# Side-chain replacements in a nanobody against an archaeal TNase-like protein

The target is a TNase-like domain-containing protein from a Candidatus Woesearchaeota archaeon, possibly just one domain of it. Its binding site consists of short strands and neighbouring loops.

Target sequence: MKAYYLLPLIILISSCSIYFEPEFNLTNEVRIYQVIDGDTFIASGGEYVRIIGIDAPEKKQEGYHEATDFLREFEGKTVILEEENKNRDKFGRLLRHAYVDNQSLAVALLENKHAVIYSSYNGTYYEEFLAAAK

Starting nanobody: QVQLQESGGGLVQAGGSLRLSCAVSGSLSSNNYMDWYRQAPGKQRELVASLFSDGRTIYADSVKGRFTITRDNAKNTVYLQMNSLKPEDTAVYYCHAAEPNELVEYKFNNYWGQGTQVTVSS

Computed backbone of the complex, before any changes:
């Protein structure tokens, strides 16, 4: 069969000034390009993602390498992203919850003591994060 | 100014092969990501393959073992070798490049080609 169906339909409605921009948005399904640290990674589509609700050690802090290496285990895997309240932080990074195989990465990091709950987080998963951090 | 131009698409029978090319004009930073995406009718654009500046590659599960992304730095061109093609691979294929923005921290410049049609007949 030929890939003709889109073409005739588009032609039929072209006189109606219909232009469909290709629906290219960063989907909620991505791959990790590169892990930056335990709470930040670069996603497919060229975006920095900051994981909501947790705070992992920064490069000069104790535990940085352990948290970063833990998250690197997920490089190349399919990650599902979920927006909560705010799309981006003040630095322009995407704010997202992140899941691999239905497992919250934030919960996994908290359970393994690679992150703490972000001091001002009080969103949807706060009680789940409290339980994970114990 | 970075521009991407795809070529090499066409009609091929199932089981066949095609090699797509993406010519890059202009200069990308040394820390860049080169990707192939595809979009089938009625579907969202999906990542097919990525090539990092350090040589690492990532592939969609549906194409692993069949597709290979490579780069020829002398020609400033990225390739997608597509083997064992299936009707499900029918799509418009887009070249994409991403690089960090030098002026705005945590921002990427993204560049897209116009796409090349690949049609796999049974």
């Amino acid at each position: 069969m030929k890939a003709y169906y889109l073409l005739p339909l588009i032609i039929l409605i072209s006189s109606c000034s219909i232009y469909f921009e290709p629906e290219f948005n960063l989907t909620n399904e991505v791959r990790i390009y590169q892990v930056i640290d335990g709470d930040t990674f670069i996603a497919s589509g060229g975006e920095y993602v900051r994981i909501i609700g947790i705070d992992a050690p920064e490069k000069k802090q104790e535990g940085y390498h352990e948290a970063t290496d833990f998250l690197r285990e997920f490089e190349g895997k399919t990650v599902i992203l979920e927006e909560e309240n705010k799309n981006r932080d003040k630095f322009g990074r995407l704010l997202r919850h992140a899941y691999v195989d239905n497992q919250s990465l934030a919960v996994a990091l908290l359970e393994n003591k690679h992150a703490v709950i972000y001091s001002s987080y009080n969103g949807t998963y706060y009680e789940e994060f409290l339980a994970a951090a114990k | 100014q970075v521009q991407l131009q795809e070529s090499g698409g066409g009609l091929v029978q199932a089981g066949g092969s095609l090699r797509l090319s993406c010519a890059v004009s202009g200069s990308l930073s040394s820390n860049n990501y080169m990707d192939w995406y595809r979009q089938a009718p009625g579907k969202q654009r999906e990542l097919v393959a990525s090539l990092f500046s350090d040589g690492r590659t990532i592939y969609a599960d549906s194409v692993k073992g069949r597709f290979t992304i490579t780069r020829d730095n002398a020609k400033n061109t990225v390739y997608l070798q597509m083997n064992s093609l299936k009707p499900e691979d029918t799509a418009v294929y887009y070249c994409h490049a991403a690089e960090p923005n030098e002026l705005v921290e945590y921002k990427f410049n993204n560049y897209w080609g116009q796409g090349t049609q690949v049609t796999v007949s049974s």

Residues are numbered sequentially along each chain, not by an antibody scheme. All structures and outcomes here are computed, not measured. Each mutant is built from the running best and compared with it, and only improvements are carried forward.

## 1. Asn32Tyr and Tyr33Phe

With Asn32Tyr and Tyr33Phe in CDR1, predicted binding moves upward, and both are kept. Position 32 makes no steady contact before or after. Binder Tyr33 packs against target Tyr33 and hydrogen-bonds to target Gln34; phenylalanine gives up that bond but also touches target Gly46. The pose shifts, bringing binder Leu47 and Ser50 against target Tyr33, with Ser50 forming a hydrogen bond. Closer enclosure of that ring may explain the gain, though neither replacement can be credited alone.

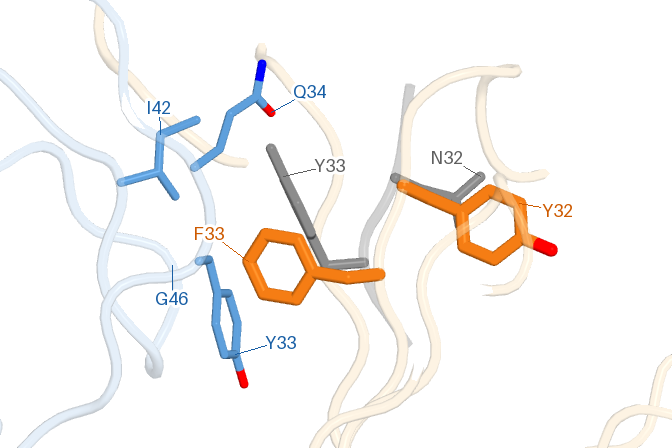
Tyr33Phe and Asn32Tyr near target Tyr33, Gln34 and Gly46, with old side chains gray, new ones orange and target residues blue. These views use one predicted model apiece and draw its polar contacts as dashes; the text counts only contacts that most of the models share.

## 2. Tyr106Trp and Phe108His

According to the model, Tyr106Trp with Phe108His greatly decreases binding, leaving no reliable pose. In the running best, these CDR3 rings share target Tyr48: Tyr106 also covers target Phe91 and Arg93, and Phe108 target Ile42 and Gly46. Tryptophan is bulkier and histidine more polar, so either could upset this largely hydrophobic patch.

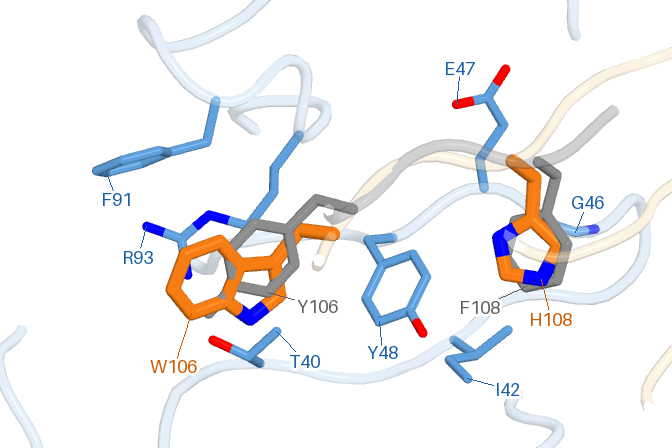
Tyr106Trp and Phe108His beside target Ile42, Tyr48, Phe91 and Arg93.

## 3. Phe52Met and Tyr106Ile

The Phe52Met, Tyr106Ile mutant is expected to bind far worse. The pose shifts, yet Met52 in CDR2 still meets target Tyr33, and Ile106 still meets target Tyr48, Phe91 and Arg93. The contacts alone do not explain the loss; flat rings may fit these partners better than aliphatic chains do.

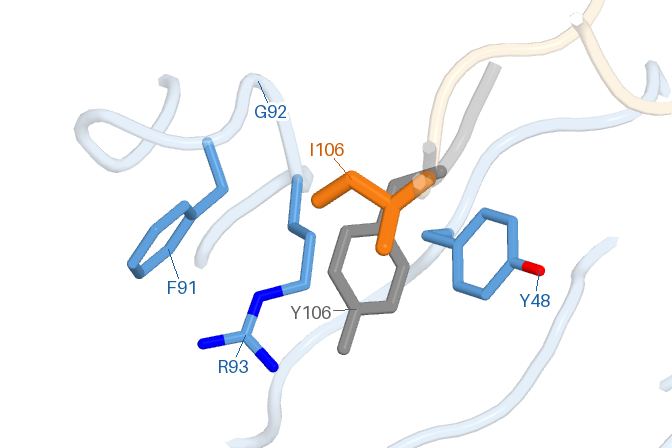
Tyr106Ile beside target Tyr48, Phe91 and Arg93.

## 4. Tyr106Ile and Phe108Leu

Following Tyr106Ile and Phe108Leu, the nanobody is predicted to bind more weakly. Both positions keep their partners around target Tyr48, and binder Asn110 even gains a hydrogen bond to the backbone of target Gly46. Tyr106Ile is common to this mutant and the previous one, which casts suspicion on it without isolating it.

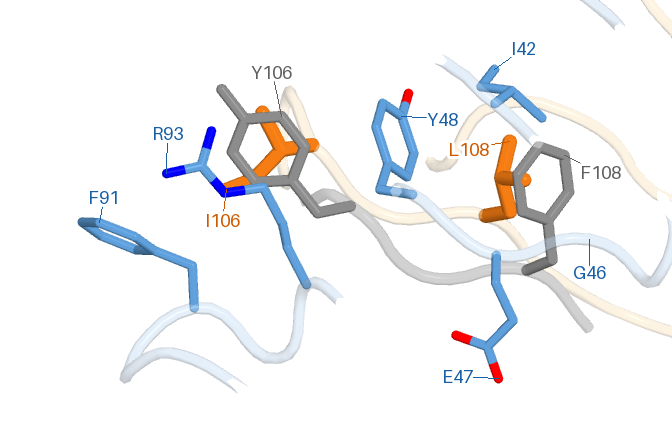
Phe108Leu and Tyr106Ile beside target Ile42, Tyr48, Phe91 and Arg93.

## 5. Arg56His and Tyr59Phe

Arg56His with Tyr59Phe, both in CDR2, makes the binder inferior to the running best in predicted binding. Arg56 hydrogen-bonds to the backbone of target Tyr33, whereas the shorter histidine finds no steady partner, and the pose shifts. Position 59 bonds to target Arg31 through its own backbone, which phenylalanine preserves. Losing arginine's reach is therefore the likelier cause.

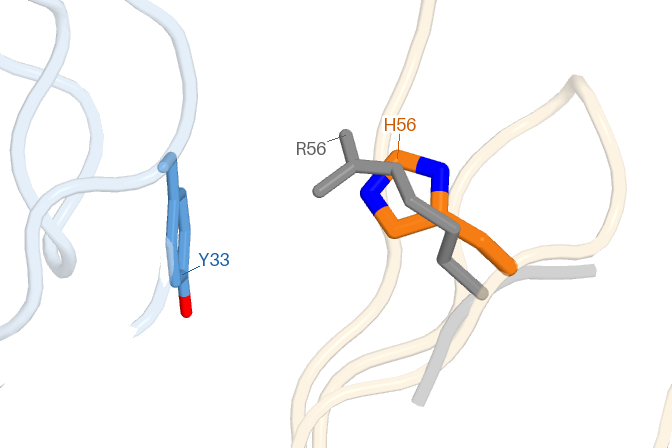
Arg56His near target Tyr33.

## 6. Phe33Tyr and Asn110Pro

With Phe33Tyr and Asn110Pro, predicted binding falls steeply, and no dependable pose emerges. The first replacement returns a hydroxyl to the ring lying against target Tyr33 and Gly46. The second alters a CDR3 residue that only grazes target Gly45 and Gly46. Proline restricts the backbone and removes its amide hydrogen, so it may distort the loop, but the two effects cannot be separated.

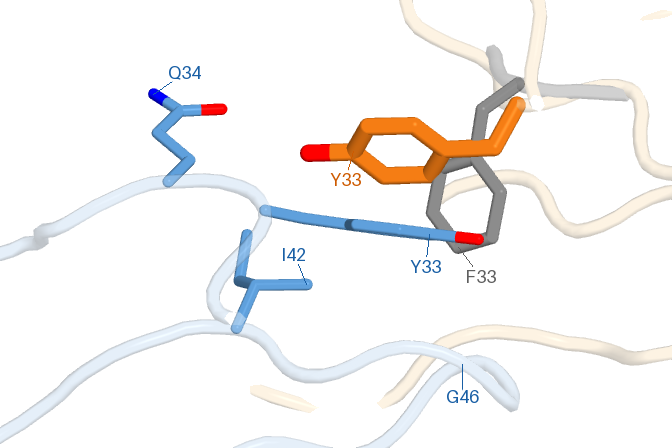
Phe33Tyr overlaid on the earlier pose, near target Tyr33, Gln34, Ile42 and Gly46.

## 7. Ile58Val and Phe108Tyr

The model indicates that Ile58Val with Phe108Tyr sharply decreases binding, and it cannot place the nanobody with confidence. Ile58 in CDR2 rests on target Arg31, Tyr33 and Gly76, and valine offers one carbon less. Tyrosine at 108 adds a hydroxyl near target Ile42, Gly46 and Tyr48, where it may lack room or a bonding partner.

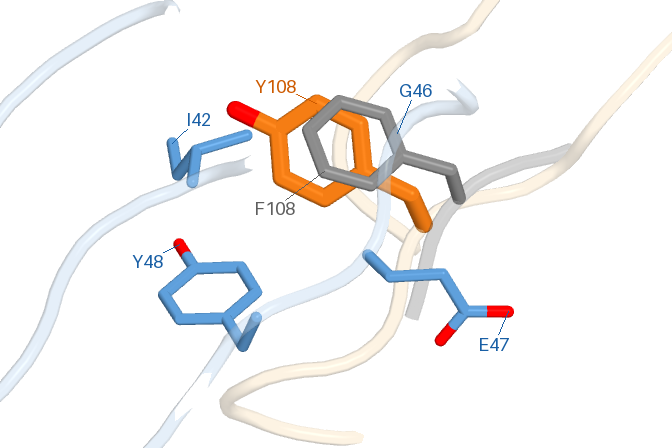
Phe108Tyr beside target Ile42, Gly46, Glu47 and Tyr48.

## 8. Ala98Arg and Phe108Tyr

The Ala98Arg, Phe108Tyr mutant probably binds far worse, again with no reliable predicted pose. Ala98 in CDR3 has no steady contact, and arginine would bring a long, charged chain close to hydrophobic target residues. Phe108Tyr has now accompanied two large losses, suggesting an unwelcome hydroxyl, although the accompanying replacements could each be harmful.

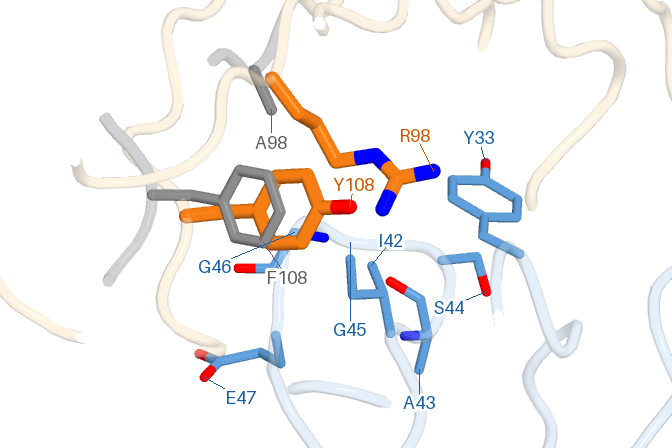
Phe108Tyr and Ala98Arg overlaid on the earlier pose, near target Tyr33, Ile42 and Gly46.

## 9. Asn31Asp and Asn110His

Following Asn31Asp and Asn110His, the nanobody is predicted to bind more strongly, and this mutant becomes the running best. Position 31 in CDR1 has no steady contact as either residue. In a shifted pose, His110 lies against target Gly46, which asparagine only brushed. Glycine leaves its backbone open to a flat ring, but the new charge at 31 or the shift itself could also account for the gain.

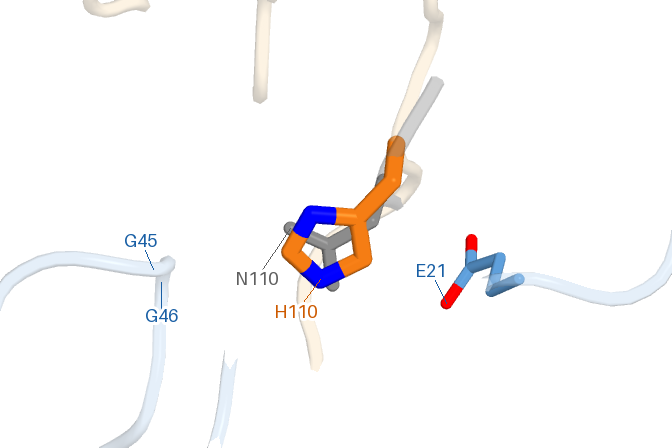
Asn110His beside target Gly45 and Gly46.

## 10. Asp35Arg

Asp35Arg leaves the binder far inferior to the running best in predicted binding, without a credible pose. Asp35 in CDR1 hydrogen-bonds to target Tyr33, and a short carboxylate is a good acceptor for a tyrosine hydroxyl. Arginine is longer, oppositely charged and a donor, so it probably both breaks the bond and crowds the site.

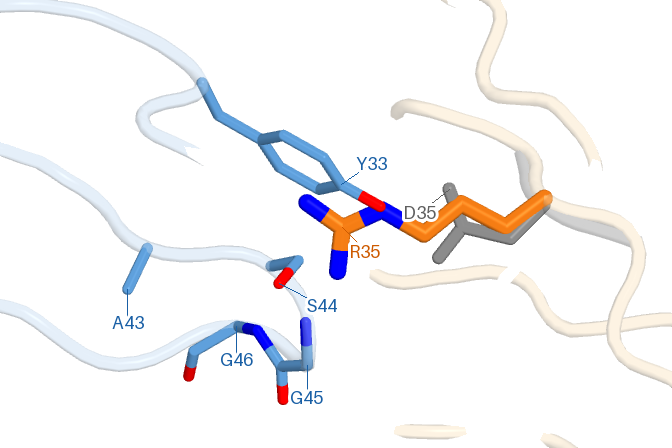
Asp35Arg overlaid on the earlier pose, near target Tyr33, Ala43 and Ser44.

## 11. Ser50Trp and Arg56Tyr

For Ser50Trp with Arg56Tyr in CDR2, the predicted direction is steeply downward. Trp50 touches target Tyr33, Ala43 and Ser44 but loses serine's hydrogen bond to that tyrosine, while Tyr56 loses arginine's bond to its backbone. The pose shifts, also breaking the bonds from binder Asp35 to target Tyr33 and from binder Tyr37 to the backbone of target Gly45. Binder His110 gains a bond to target Gly46, but the added bulk appears to displace more than it provides.

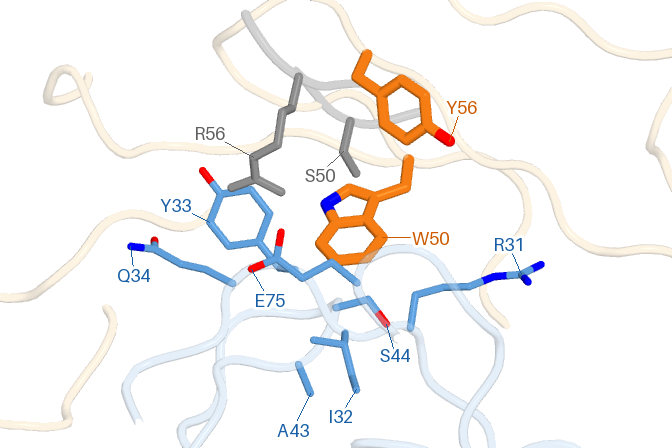
Ser50Trp and Arg56Tyr near target Tyr33, Ala43, Ser44 and Glu75.

## 12. Asp35Tyr and Ser50Arg

According to the model, Asp35Tyr with Ser50Arg greatly decreases binding, and no trustworthy pose remains. Both original residues are small and hydrogen-bond to target Tyr33. Their much larger successors probably cannot fit around that ring, in keeping with the earlier enlargements at these positions.

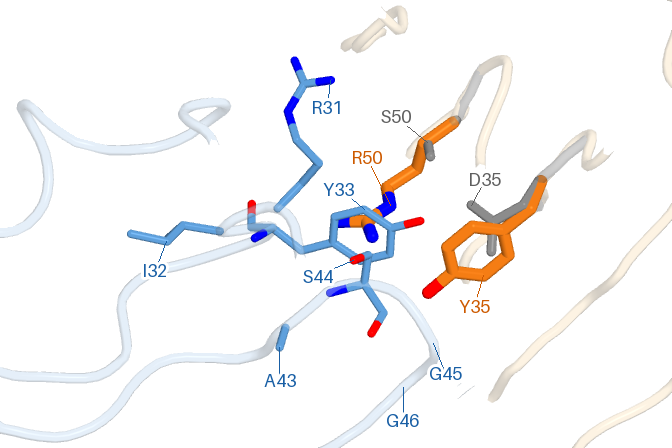
Ser50Arg and Asp35Tyr overlaid on the earlier pose, near target Arg31, Tyr33 and Ser44.

## 13. Ala98Phe

The Ala98Phe mutant is expected to bind better and becomes the running best. Where alanine makes no steady contact, phenylalanine reaches target Tyr33, Ile42 and Gly46, apparently filling a vacant hydrophobic space that would suit charged arginine poorly. Nearby, binder Phe33 exchanges target Gly46 for Ile42, and binder Phe108 adds target Glu47. Binder Arg56 also recovers a salt bridge with target Glu75 seen in the starting design.

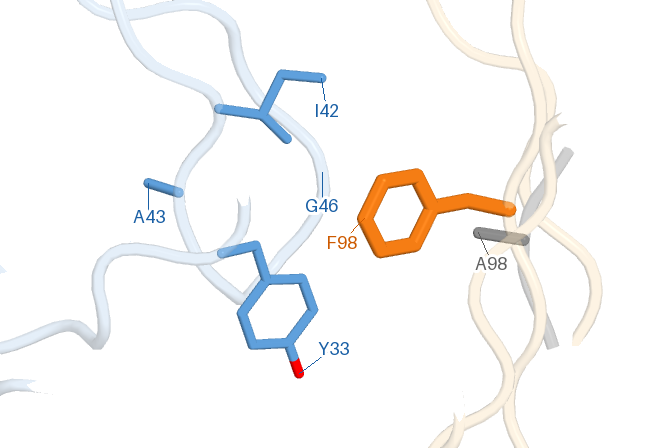
Ala98Phe beside target Tyr33, Ile42, Ala43 and Gly46.

## 14. Asp35Ile and Phe52Met

Following Asp35Ile and Phe52Met, predicted binding is much weaker. Both new side chains still touch target Tyr33, but isoleucine cannot form aspartate's hydrogen bond, and methionine lacks phenylalanine's flat face. Since isoleucine is only modestly larger than aspartate, polarity at 35 may matter as well as size. Phe52Met, however, also features in an earlier large loss and may share responsibility.

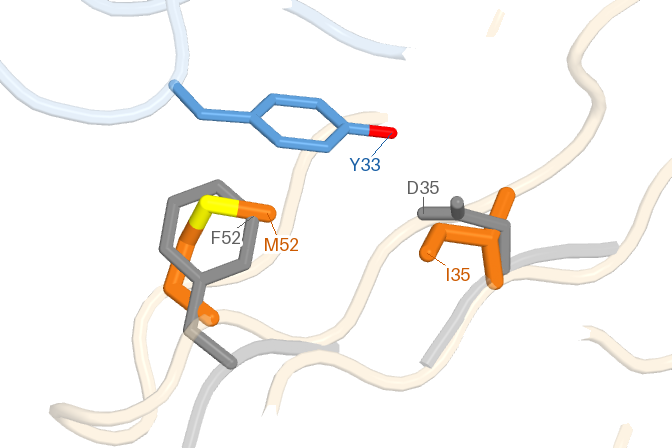
Asp35Ile and Phe52Met beside target Tyr33.

## 15. Phe108Leu

Phe108Leu puts the binder on par with the running best in predicted binding, so phenylalanine stays. Leucine loses target Ile42 but retains target Gly46, Glu47 and Tyr48. A nonpolar side chain seems sufficient here, even without a ring. This points further toward Tyr106Ile as the problem in mutant 4, although that design lacks Phe98, which now also covers target Ile42.

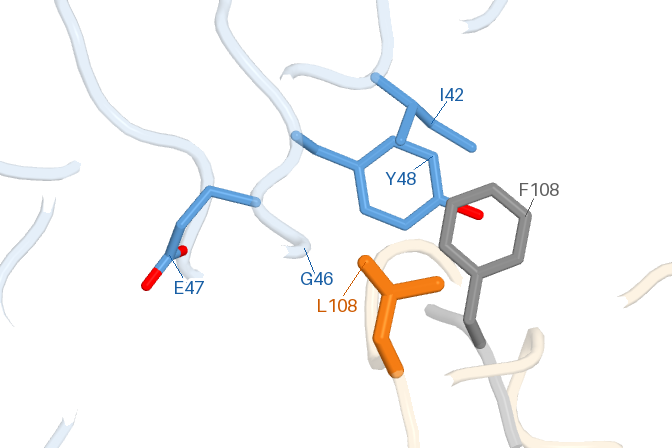
Phe108Leu beside target Ile42, Gly46, Glu47 and Tyr48.

## 16. His110Thr

With His110Thr, predicted binding is essentially unchanged, and histidine stays. In the running best, His110 packs against target Gly46 and hydrogen-bonds to its backbone. Threonine makes no steady contact, while binder His96 and Phe98 pick up target Gly45. Either these contacts compensate or histidine contributes little, a caution against crediting it alone for mutant 9.

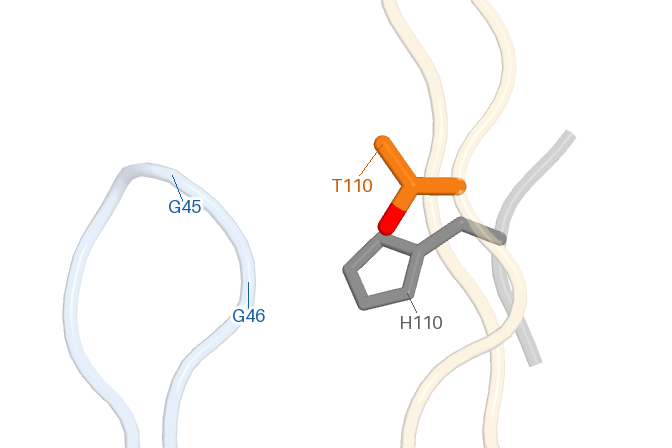
His110Thr near target Gly45 and Gly46.

## The resulting design

The best design overall is mutant 13, carrying Asn31Asp, Asn32Tyr, Tyr33Phe, Ala98Phe and Asn110His. It has a confidently modelled interface and is predicted to bind far better than the starting nanobody.

Final sequence: QVQLQESGGGLVQAGGSLRLSCAVSGSLSSDYFMDWYRQAPGKQRELVASLFSDGRTIYADSVKGRFTITRDNAKNTVYLQMNSLKPEDTAVYYCHAFEPNELVEYKFNHYWGQGTQVTVSS

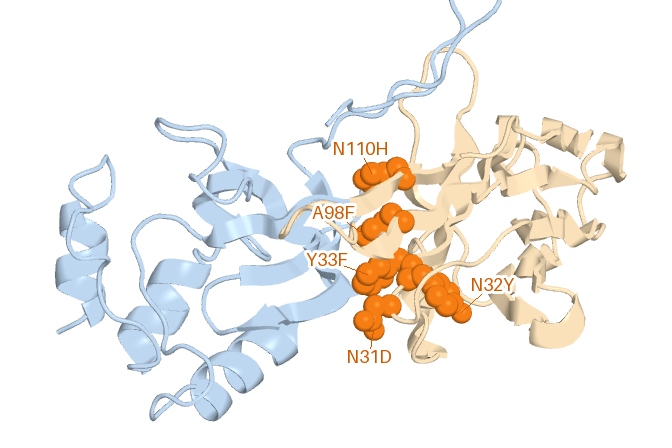
The final complex, with the target pale blue, the binder pale orange and side chains that differ from the start as orange spheres.

## What this target wants from a binder

The predictions favor enclosing target Tyr33 with two kinds of side chain. Binder Phe33, Leu47, Phe52, Ile58 and Phe98 supply hydrophobic packing, while the small, polar Asp35 and Ser50 supply hydrogen bonds. Of the gains, only that from Phe98 is isolated. Arginine is favored at 56, where it reaches both the backbone of target Tyr33 and the carboxylate of target Glu75.

Around target Tyr48, the predictions favor tyrosine at binder position 106 and a nonpolar residue, phenylalanine or leucine, at 108. Position 110 accepts histidine or threonine. Framework Tyr37, Arg45 and Trp112 of the binder cover target Phe24, but their importance is untested.

The clearest replacement to avoid is arginine at 35. On the less certain evidence of paired replacements, the predictions also disfavor losing the hydrogen bond at 35, enlarging 50, replacing Phe52, Arg56 or Tyr106, and placing arginine at 98, a polar ring at 108 or proline at 110.